The target is a DUF4116 domain-containing protein from Methylotenera sp., and the chain shown may be only one domain of it.

Target sequence: MRITLSINSEHSIELTHDQATSIMYELDDKPVLADFFAEAANHSASQMRCIVARKSCLPISMLEKLAHDSHCDVVREVAQNKTALKKFSADLLIDMMSRDFGIAFELADNLPLIEDVATRDCVINFMQESGDPEILVKIAKYHRRLTKQS

The site considered here lies mostly on helices, with a few loop residues at its edges. It has two characters. M97, F101, A104, F126 and I135 offer a greasy, partly aromatic surface, while D91, D95, D100, E129, D132 and E134 make the surroundings strongly acidic. R99 adds a positive charge, and S98 and S130 can form hydrogen bonds.

The binder is a nanobody, a single antibody domain that meets its target mainly through three loops, CDR1, CDR2 and CDR3. Residues are numbered sequentially along each chain.

Starting nanobody: QVQLQESGGGLVQAGGSLRLSCTTSGLTFSLSSISWFRQAPGEEREFVGAINGRDGRTDYADSVKGRFTISRDNAKNTFYLQMNSLKTEDTAVYYCAANKFFGSTDPNRYAYWGQGTQVTVSS

Folding the sequences together gives this model.
């Protein structure tokens, strides 16, 4: 995939990988760029896919594709995406974290972003059944925040 | 009680093939991550590959990608590591490992281990 910068559609340069990733990181997370980010999500480099996985404006179908990415770091970035966590099913979230502990660790930090109560309860039940002490600490922290906010 | 037992190790010439088996008991495959690790003398255990019990997705270390294939036979509670185009660098003790809930490339994250099976690749 070639990424270029153009002036007046007349003067174009091809960006280096480092230039392209830096610009992609800094671009506004806005719906007008959703199709642009969706195209970049097909990039062969996992670093580029990680960057666009952060973009909340991505179409849900692209976020679902990135949730199955071959690189676990991309899936870990999806686990921080507020649009993904708002809309994903419990089954998809459980599939993501079953791939790697690091993804489960991220989801546990982002439990409030899973806005659907039934989905969130299902995810928490799976995490509790694991008995993992690091995950259990994060769940306890999440529950303490809820009682303080009520 | 979760139990894992590897079999199928042995001596093979470089360029040859070998299939390892991991027989499991007391494990729910739909909730388990099954991974293969290997350890050469004086080295730490190295991730080889994994199969996710929930969706059947496989992942491989770069050093074995395209040469090794993980598969399962749910009727026999058995996982396989098909090793093709073997190299002398593949010589190691091969272990299967399992977790009920989360996968990992970190061997310290696995609760259940087999005893290991020796694979020796001669030139």
């Amino acid at each position: 995939m070639r990424i270029t910068l153009s002036i007046n559609s007349e003067h174009s340069i091809e960006l280096t990988h480092d230039q392209a990733t830096s610009i992609m990181y800094e671009l506004d997370d806005k719906p007008v760029l959703a199709d642009f980010f969706a195209e970049a999500a097909n990039h062969s480099a996992s670093q580029m896919r990680c960057i666009v996985a952060r973009k909340s404006c991505l179409p849900i179908s692209m976020l679902e594709k990135l949730a199955h990415d071959s690189h676990c770091d991309v899936v870990r970035e999806v686990a921080q995406n507020k649009t993904a966590l708002k809309k994903f099913s419990a089954d998809l979230l459980i599939d993501m974290m079953s791939r790697d502990f690091g993804i489960a660790f991220e989801l546990a930090d982002n439990l409030p972003l899973i806005e659907d109560v039934a989905t969130r309860d299902c995810v928490i039940n799976f995490m509790q059944e694991s008995g993992d002490p690091e995950i259990l600490v994060k769940i306890a922290k999440y529950h303490r925040r809820l009682t303080k906010q009520s | 009680q979760v139990q894992l037992q590897e079999s199928g190790g042995g001596l093979v010439q470089a360029g040859g093939s070998l299939r390892l088996s991991c027989t499991t008991s007391g494990l729910t495959f739909s909730l388990s991550s099954i991974s293969w690790f290997r350890q050469a003398p004086g080295e730490e255990r190295e991730f080889v590959g994994a199969i996710n019990g929930r969706d059947g997705r496989t992942d491989y270390a770069d050093s074995v990608k395209g040469r090794f294939t993980i598969s399962r036979d749910n009727a026999k509670n058995t996982f396989y590591l098909q090793m093709n185009s073997l190299k002398t660098e593949d010589t190691a003790v091969y272990y299967c490992a399992a977790n009920k809930f989360f996968g990992s490339t970190d061997p310290n994250r696995y609760a259940y281990w087999g005893q290991g099976t020796q694979v020796t690749v001669s030139s």

In the starting model, CDR2 supplied mostly charged and polar contacts, and CDR3 placed two neighboring phenylalanines, F101 and F102, against the target. Each design below was compared with the reference, meaning the best design so far, and replaced it only by ranking higher. The structures and the binding outcomes in this document are all computational predictions, not measurements. Whether any of these designs really binds is unknown.

The first design carried D55->L + F102->Y + G103->L, one substitution in CDR2 and two in CDR3. It scored below the reference, which stayed in place. In the reference, the binder's D55 sat near the target's D95, a like charge. F102 covered the target's M97, F101, A104, F126, S130 and I135, and G103 formed backbone-to-backbone hydrogen bonds with the target's S98 and F101. The variant's interface could not be modelled reliably, so the contacts do not show which substitution was costly.

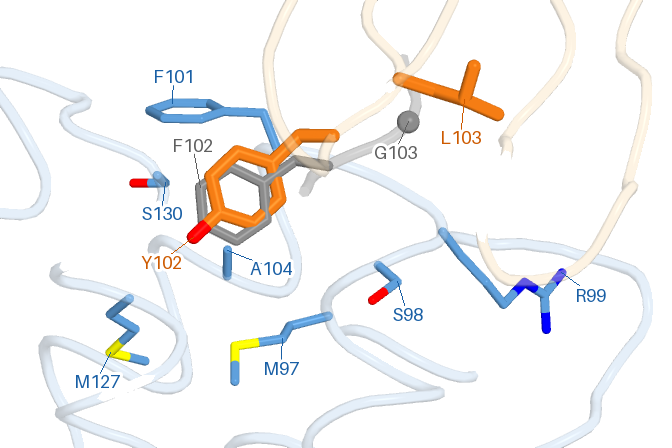
F102->Y and G103->L near the target's M97, F101 and S130, with old side chains in gray, new ones in orange and target residues in blue. Dashes in these pictures mark polar contacts in a single prediction; the discussion ignores those that don't recur across predictions.

Next came R54->D + R57->Q + G103->D. Predicted binding was far weaker, and the reference was unchanged. In CDR2, the binder's R54 had formed a salt bridge with the target's D95 and packed against I94, while R57 lay against the target's R99 despite the like charge. No trustworthy interface emerged for the variant. A likely reason is that D54 put a negative charge where a positive one had faced D95.

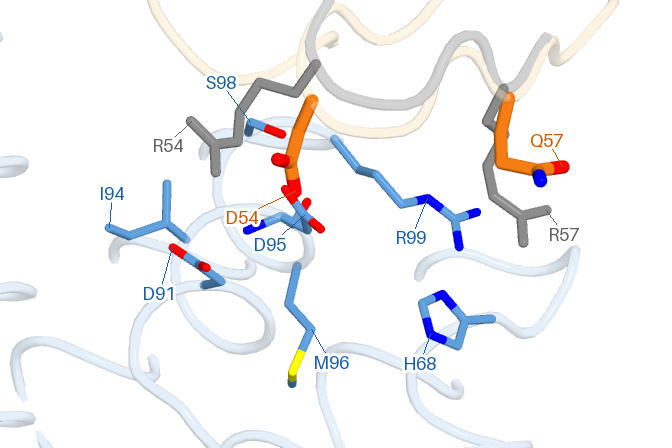
R54->D and R57->Q laid onto the earlier design's pose, near the target's D91, I94, D95 and R99.

F102->Y + G103->L was then tested as a pair, without the CDR2 substitution of the first design. It was inferior by the score, and the reference stood. F102 and G103 held the same greasy and backbone contacts as before, and the model again left the new ones uncertain. The pair therefore ranked lower even with D55 in place, but nothing here separates Y102 from L103.

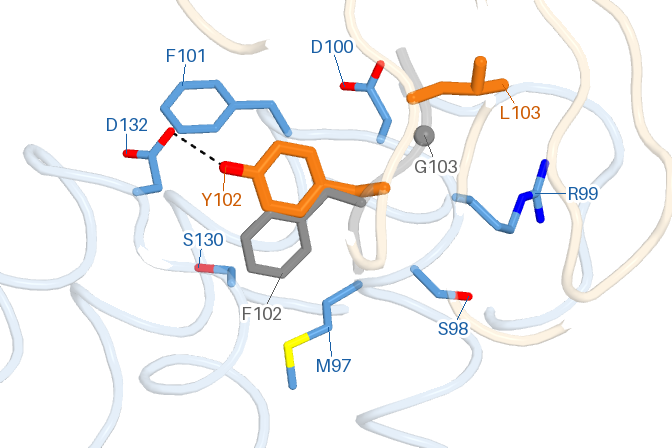
F102->Y and G103->L beside the target's M97, S98, F101 and S130.

Another CDR3 design combined F102->I + G103->A + S104->D. Its predicted affinity was much lower, so it was not carried forward. The binder's S104 had only grazed the target's R99 and D100, whereas F102 and G103 made the fuller contacts already described. The variant had no dependable model. Isoleucine is greasy but lacks an aromatic ring, so I102 may have covered the target's F101 and F126 less well.

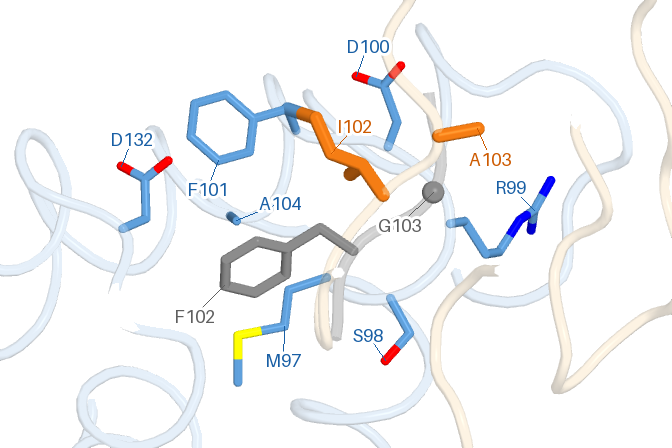
F102->I and G103->A near the target's M97, S98, F101 and A104.

D59->Y + F102->H + G103->L changed one CDR2 residue and two in CDR3. The design scored far below the reference, which was retained. The binder's D59 had formed a salt bridge with the target's R99, a rare positive charge at this site. The variant's contacts could not be assigned with confidence. Tyrosine carries no negative charge, so losing that bridge probably contributed, although the other two substitutions may have mattered as well.

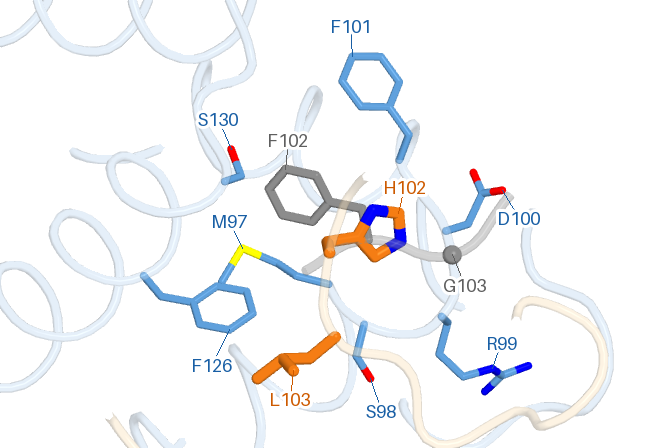
F102->H and G103->L near the target's S98, F101, F126 and S130.

The following design held F101->L + F102->Y + R109->K, all in CDR3. Predicted binding was far weaker, and the reference did not change. The binder's F101 had rested on the target's F126, E129 and S130. Its R109 had packed against the target's F101 and bridged to D132 and E134. The new arrangement was too uncertain to read. Lysine kept the positive charge at 109, so the missing aromatic ring at 101 is one plausible cause.

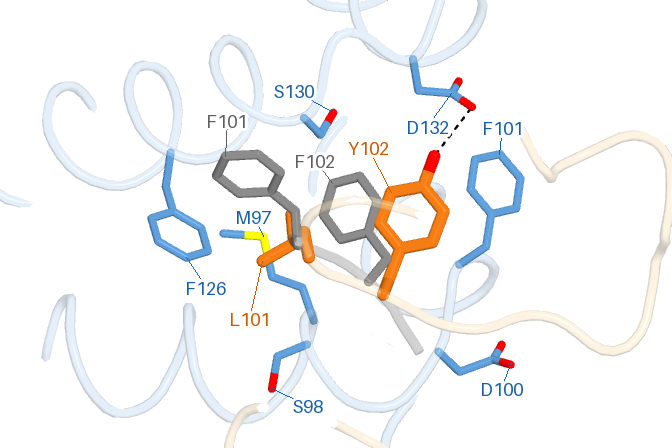
F101->L and F102->Y near the target's M97, F101, F126 and S130.

L31->I + S104->D + R109->K spread its substitutions over CDR1 and CDR3. By the score it was greatly inferior, leaving the reference as it was. The binder's L31 had made only slight contact with the target's F126, S104 had skimmed R99 and D100, and R109 had held its bridges to D132 and E134. No secure interface was predicted for the variant. D104 may have added repulsion near the target's D100, but the three effects cannot be separated.

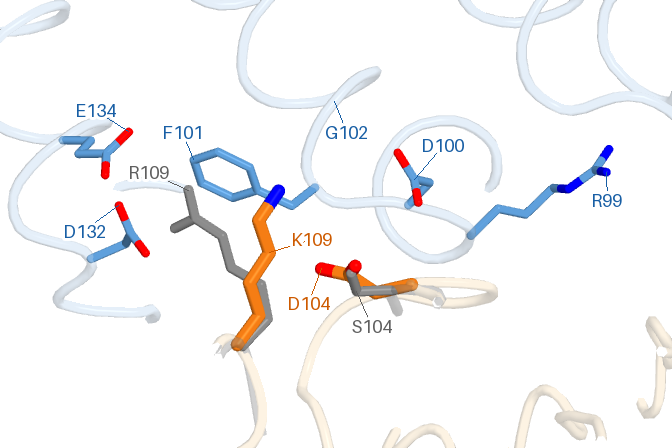
S104->D and R109->K laid onto the earlier design's pose, near the target's R99, D100, D132 and E134.

In G53->W + F102->Y, a CDR2 glycine became a large aromatic residue alongside the familiar CDR3 substitution. Predicted affinity was far lower, and the reference was kept. The binder's G53 had made no lasting contact with the target, while F102 covered the greasy patch. How W53 would sit could not be established. Its bulk may have been hard to accommodate in this setting, though the pair gives no separate verdict on either residue.

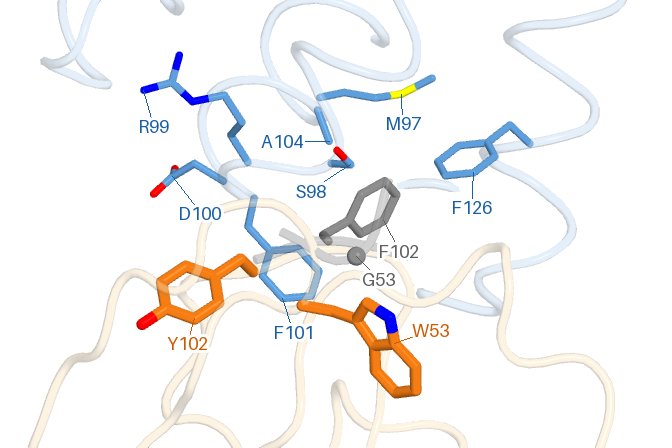
G53->W and F102->Y near the target's S98, F101, A104 and F126.

D59->P + F102->N + G103->S came next. This design scored far below the reference and was set aside. It altered the binder's D59, which bridged to the target's R99, together with F102 and G103 in CDR3. The model gave no firm account of the replacements. Asparagine is polar and has no ring, so N102 was probably a poor match for the greasy surface around the target's F101 and F126.

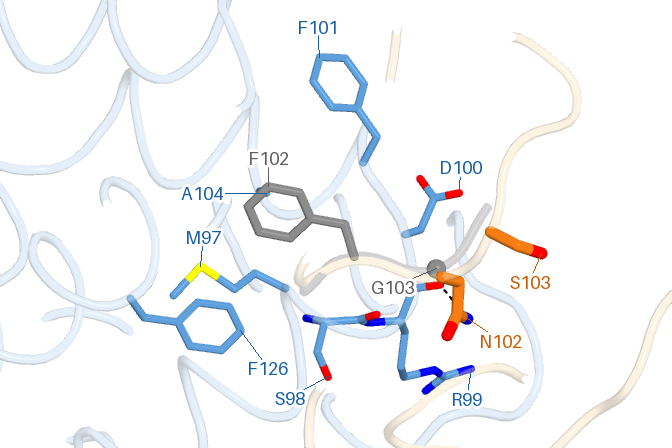
F102->N and G103->S near the target's M97, S98, F101 and F126.

R54->S + F101->E altered one contact residue in each of CDR2 and CDR3. Predicted binding was much weaker, so the reference remained. R54 had supplied the bridge to the target's D95, and the binder's F101 had packed against the target's F126, E129 and S130. The variant's pose could not be trusted. E101 would bring a negative charge close to the target's E129, which probably disfavored the complex.

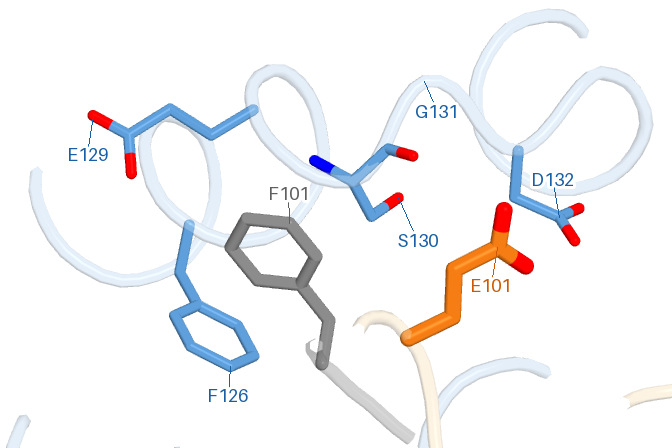
F101->E laid onto the earlier design's pose, near the target's F126, E129 and S130.

D55->L + F102->Y + Y110->I returned to two earlier substitutions with a new CDR3 partner. Predicted binding was stronger, and this design became the reference. L55 packed against the target's D95, where D55 had brought a like charge. Y102 kept the contacts of F102 except the one with I135, and added a hydrogen bond to S130. Neither Y110 nor I110 had a steady target contact. Elsewhere, N52 exchanged its hydrogen bond with S98 for packing on S98 and R99, and R54 moved its salt bridge from D95 to D91. Relief of the charge clash at 55 may have helped, but the gain belongs to the combination: L55 and Y102 had ranked lower when joined with L103.

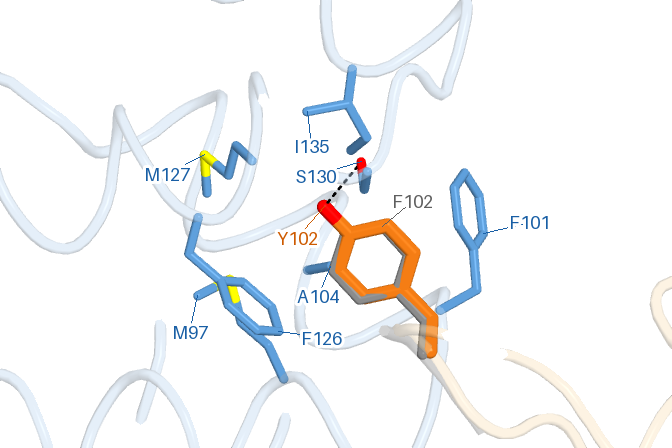
F102->Y near the target's M97, F101, F126 and S130.

On this new reference, D59->P + G103->S was tested. It scored far below, and the reference held. D59 still bridged to the target's R99, and G103 still paired through its backbone with S98 and F101. The variant's interface was not predicted with any assurance. Proline cannot replace the charge of D59, which may explain part of the loss, but S103 was present too.

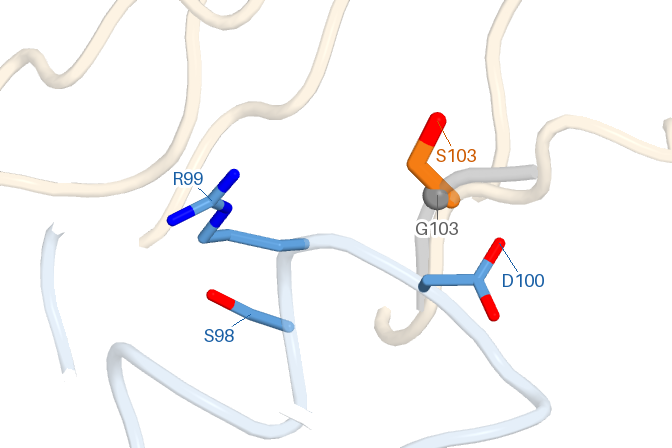
G103->S near the target's S98, R99 and D100.

L31->K + N52->T + G103->L changed one residue in each CDR. Its predicted affinity was far lower, and the reference went forward unaltered. L31 had no steady contact at this stage, while N52 packed on the target's S98 and R99, and G103 kept its backbone bonds. No reliable contacts were obtained for the replacements. Threonine is smaller than asparagine and may have covered less of S98 and R99, but K31 and L103 cannot be excluded as causes.

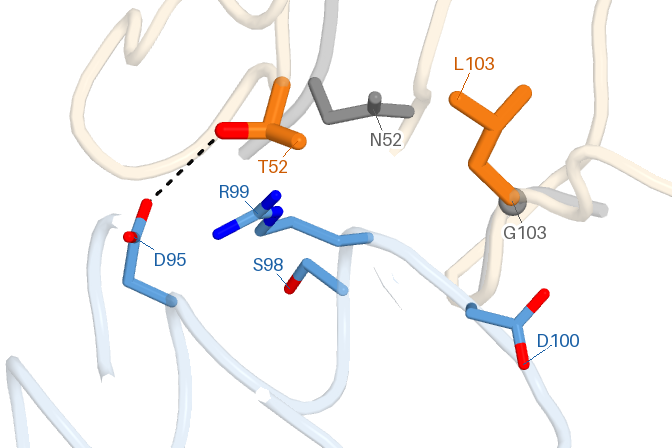
N52->T and G103->L near the target's D95, S98, R99 and D100.

S30->D + L31->K + G53->W placed two substitutions in CDR1 and one in CDR2. This design was superior by the score and became the reference. K31 formed a salt bridge with the target's E129, where L31 had no steady contact. W53 packed on F126, whereas G53 had only lightly met D95 and S98. D30 touched nothing consistently. There were costs: N52 lost its packing on S98 and R99, and R109 lost its bridge to D132. The new pairing of opposite charges at K31 probably helped, but the three substitutions were not separated.

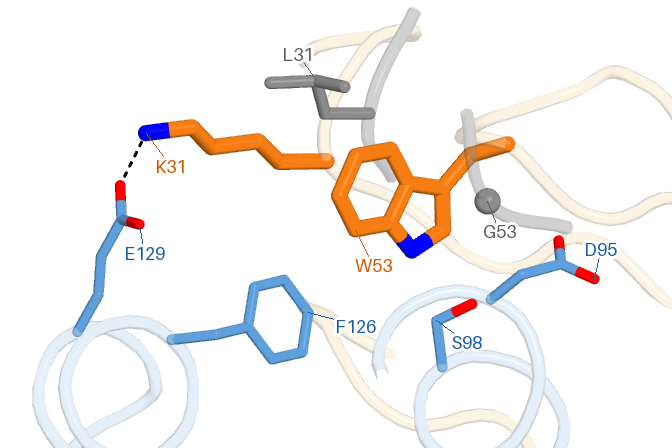
L31->K and G53->W near the target's D95, S98, F126 and E129.

K31->Y + G103->N was tried on that background. It scored below the reference, which was kept. Here the new contacts could be read. Y31 packed on the target's F126 but gave up the salt bridge with E129. N103 retained the backbone bonds to S98 and F101 and also packed on R99, while S104 gained a hydrogen bond to D100. In exchange, W53 lost F126 and R54 lost I94. The missing charge pair at 31 may have outweighed the added contacts.

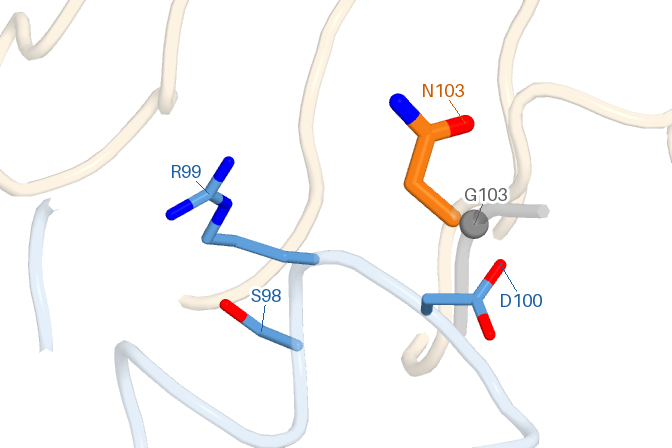
G103->N near the target's S98, R99 and D100.

G103->F + R109->Y put two aromatic residues into CDR3. Predicted binding was far weaker, and the reference was unchanged. R109 had packed on the target's F101 and bridged to E134, and G103 had kept its backbone bonds. The variant's placement remained unresolved. Tyrosine has no positive charge with which to answer E134, a probable part of the loss, though F103 may have added to it.

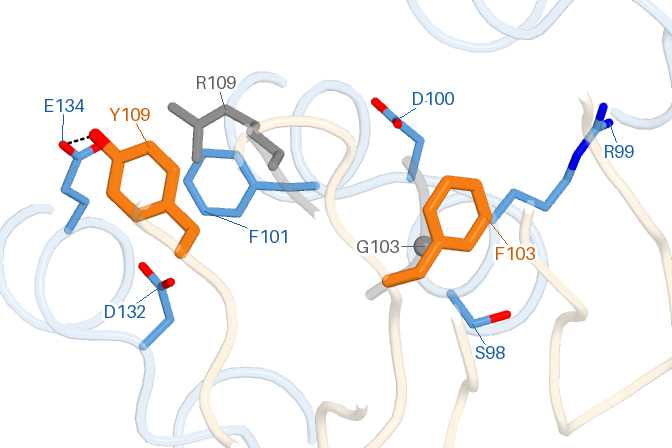
G103->F and R109->Y near the target's S98, F101, D132 and E134.

G103->L + T105->K also lay within CDR3. Predicted affinity was far higher, and the design became the reference. L103 preserved the backbone bonds with the target's S98 and F101. T105 had formed a hydrogen bond to D100 through its backbone, and K105 kept only a marginal contact there. Larger changes appeared elsewhere: K31 added packing on F126, R54 regained its salt bridge with D95, and R109 regained the one with D132, while R57 lost its packing on H68. The restored charge pairs probably favored this design, but the contacts do not show how these two substitutions brought them back.

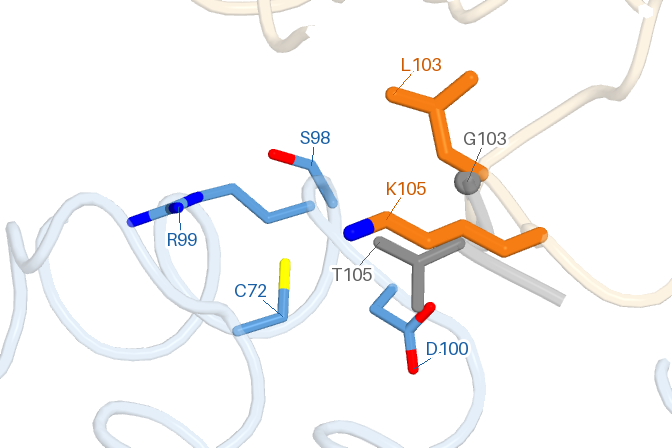
G103->L and T105->K near the target's S98, R99 and D100.

This last design was the best overall, ranking far above the starting nanobody. It combined S30->D, L31->K, G53->W, D55->L, F102->Y, G103->L, T105->K and Y110->I.

Final nanobody: QVQLQESGGGLVQAGGSLRLSCTTSGLTFDKSSISWFRQAPGEEREFVGAINWRLGRTDYADSVKGRFTISRDNAKNTFYLQMNSLKTEDTAVYYCAANKFYLSKDPNRIAYWGQGTQVTVSS

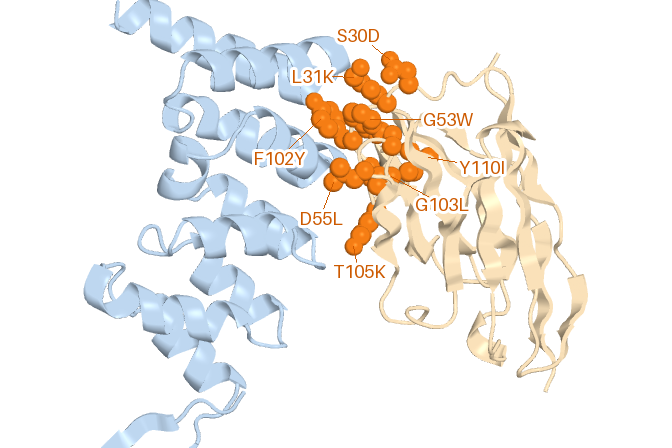
The whole final complex, with the target in pale blue, the binder in pale orange, and the side chains that differ from the start as orange spheres.

Taken together, the predictions favor a binder that covers the greasy patch with aromatic residues and answers the acidic surroundings with positive charge. In CDR3, position 101 appears to need an aromatic side chain against the target's F126: leucine and glutamate there both appeared in designs that ranked far lower. Position 102 favors a large aromatic residue that reaches the target's M97, F101, A104 and F126. Tyrosine served well in the final design and also bonded to S130, but it did not succeed with every set of partners. Isoleucine, histidine and asparagine appeared only in much weaker combinations.

Arginine suits positions 54 and 109, where it faced D91 and D95, and D132 and E134, respectively. Every design that replaced either one ranked far lower, even with lysine at 109, though always alongside other substitutions. Position 59 favors a negative charge to pair with R99, the exception in an otherwise acidic site. Lysine at 31 can reach E129, and tryptophan at 53 can cover F126, but both also appeared in weaker designs, so their value seems to depend on the rest of the loops. At 55, a greasy residue avoids placing a negative charge beside D95.

Position 103 calls for the most caution. Its backbone bonds to S98 and F101 persisted wherever the model was clear, yet leucine there accompanied several losses before the largest gain. The predictions therefore favor preserving that backbone contact and judging the side chain together with its neighbors. Above all, they advise against adding negative charge near D95 or E129, against polar replacements in the greasy patch, and against giving up the arginines that meet the target's acids.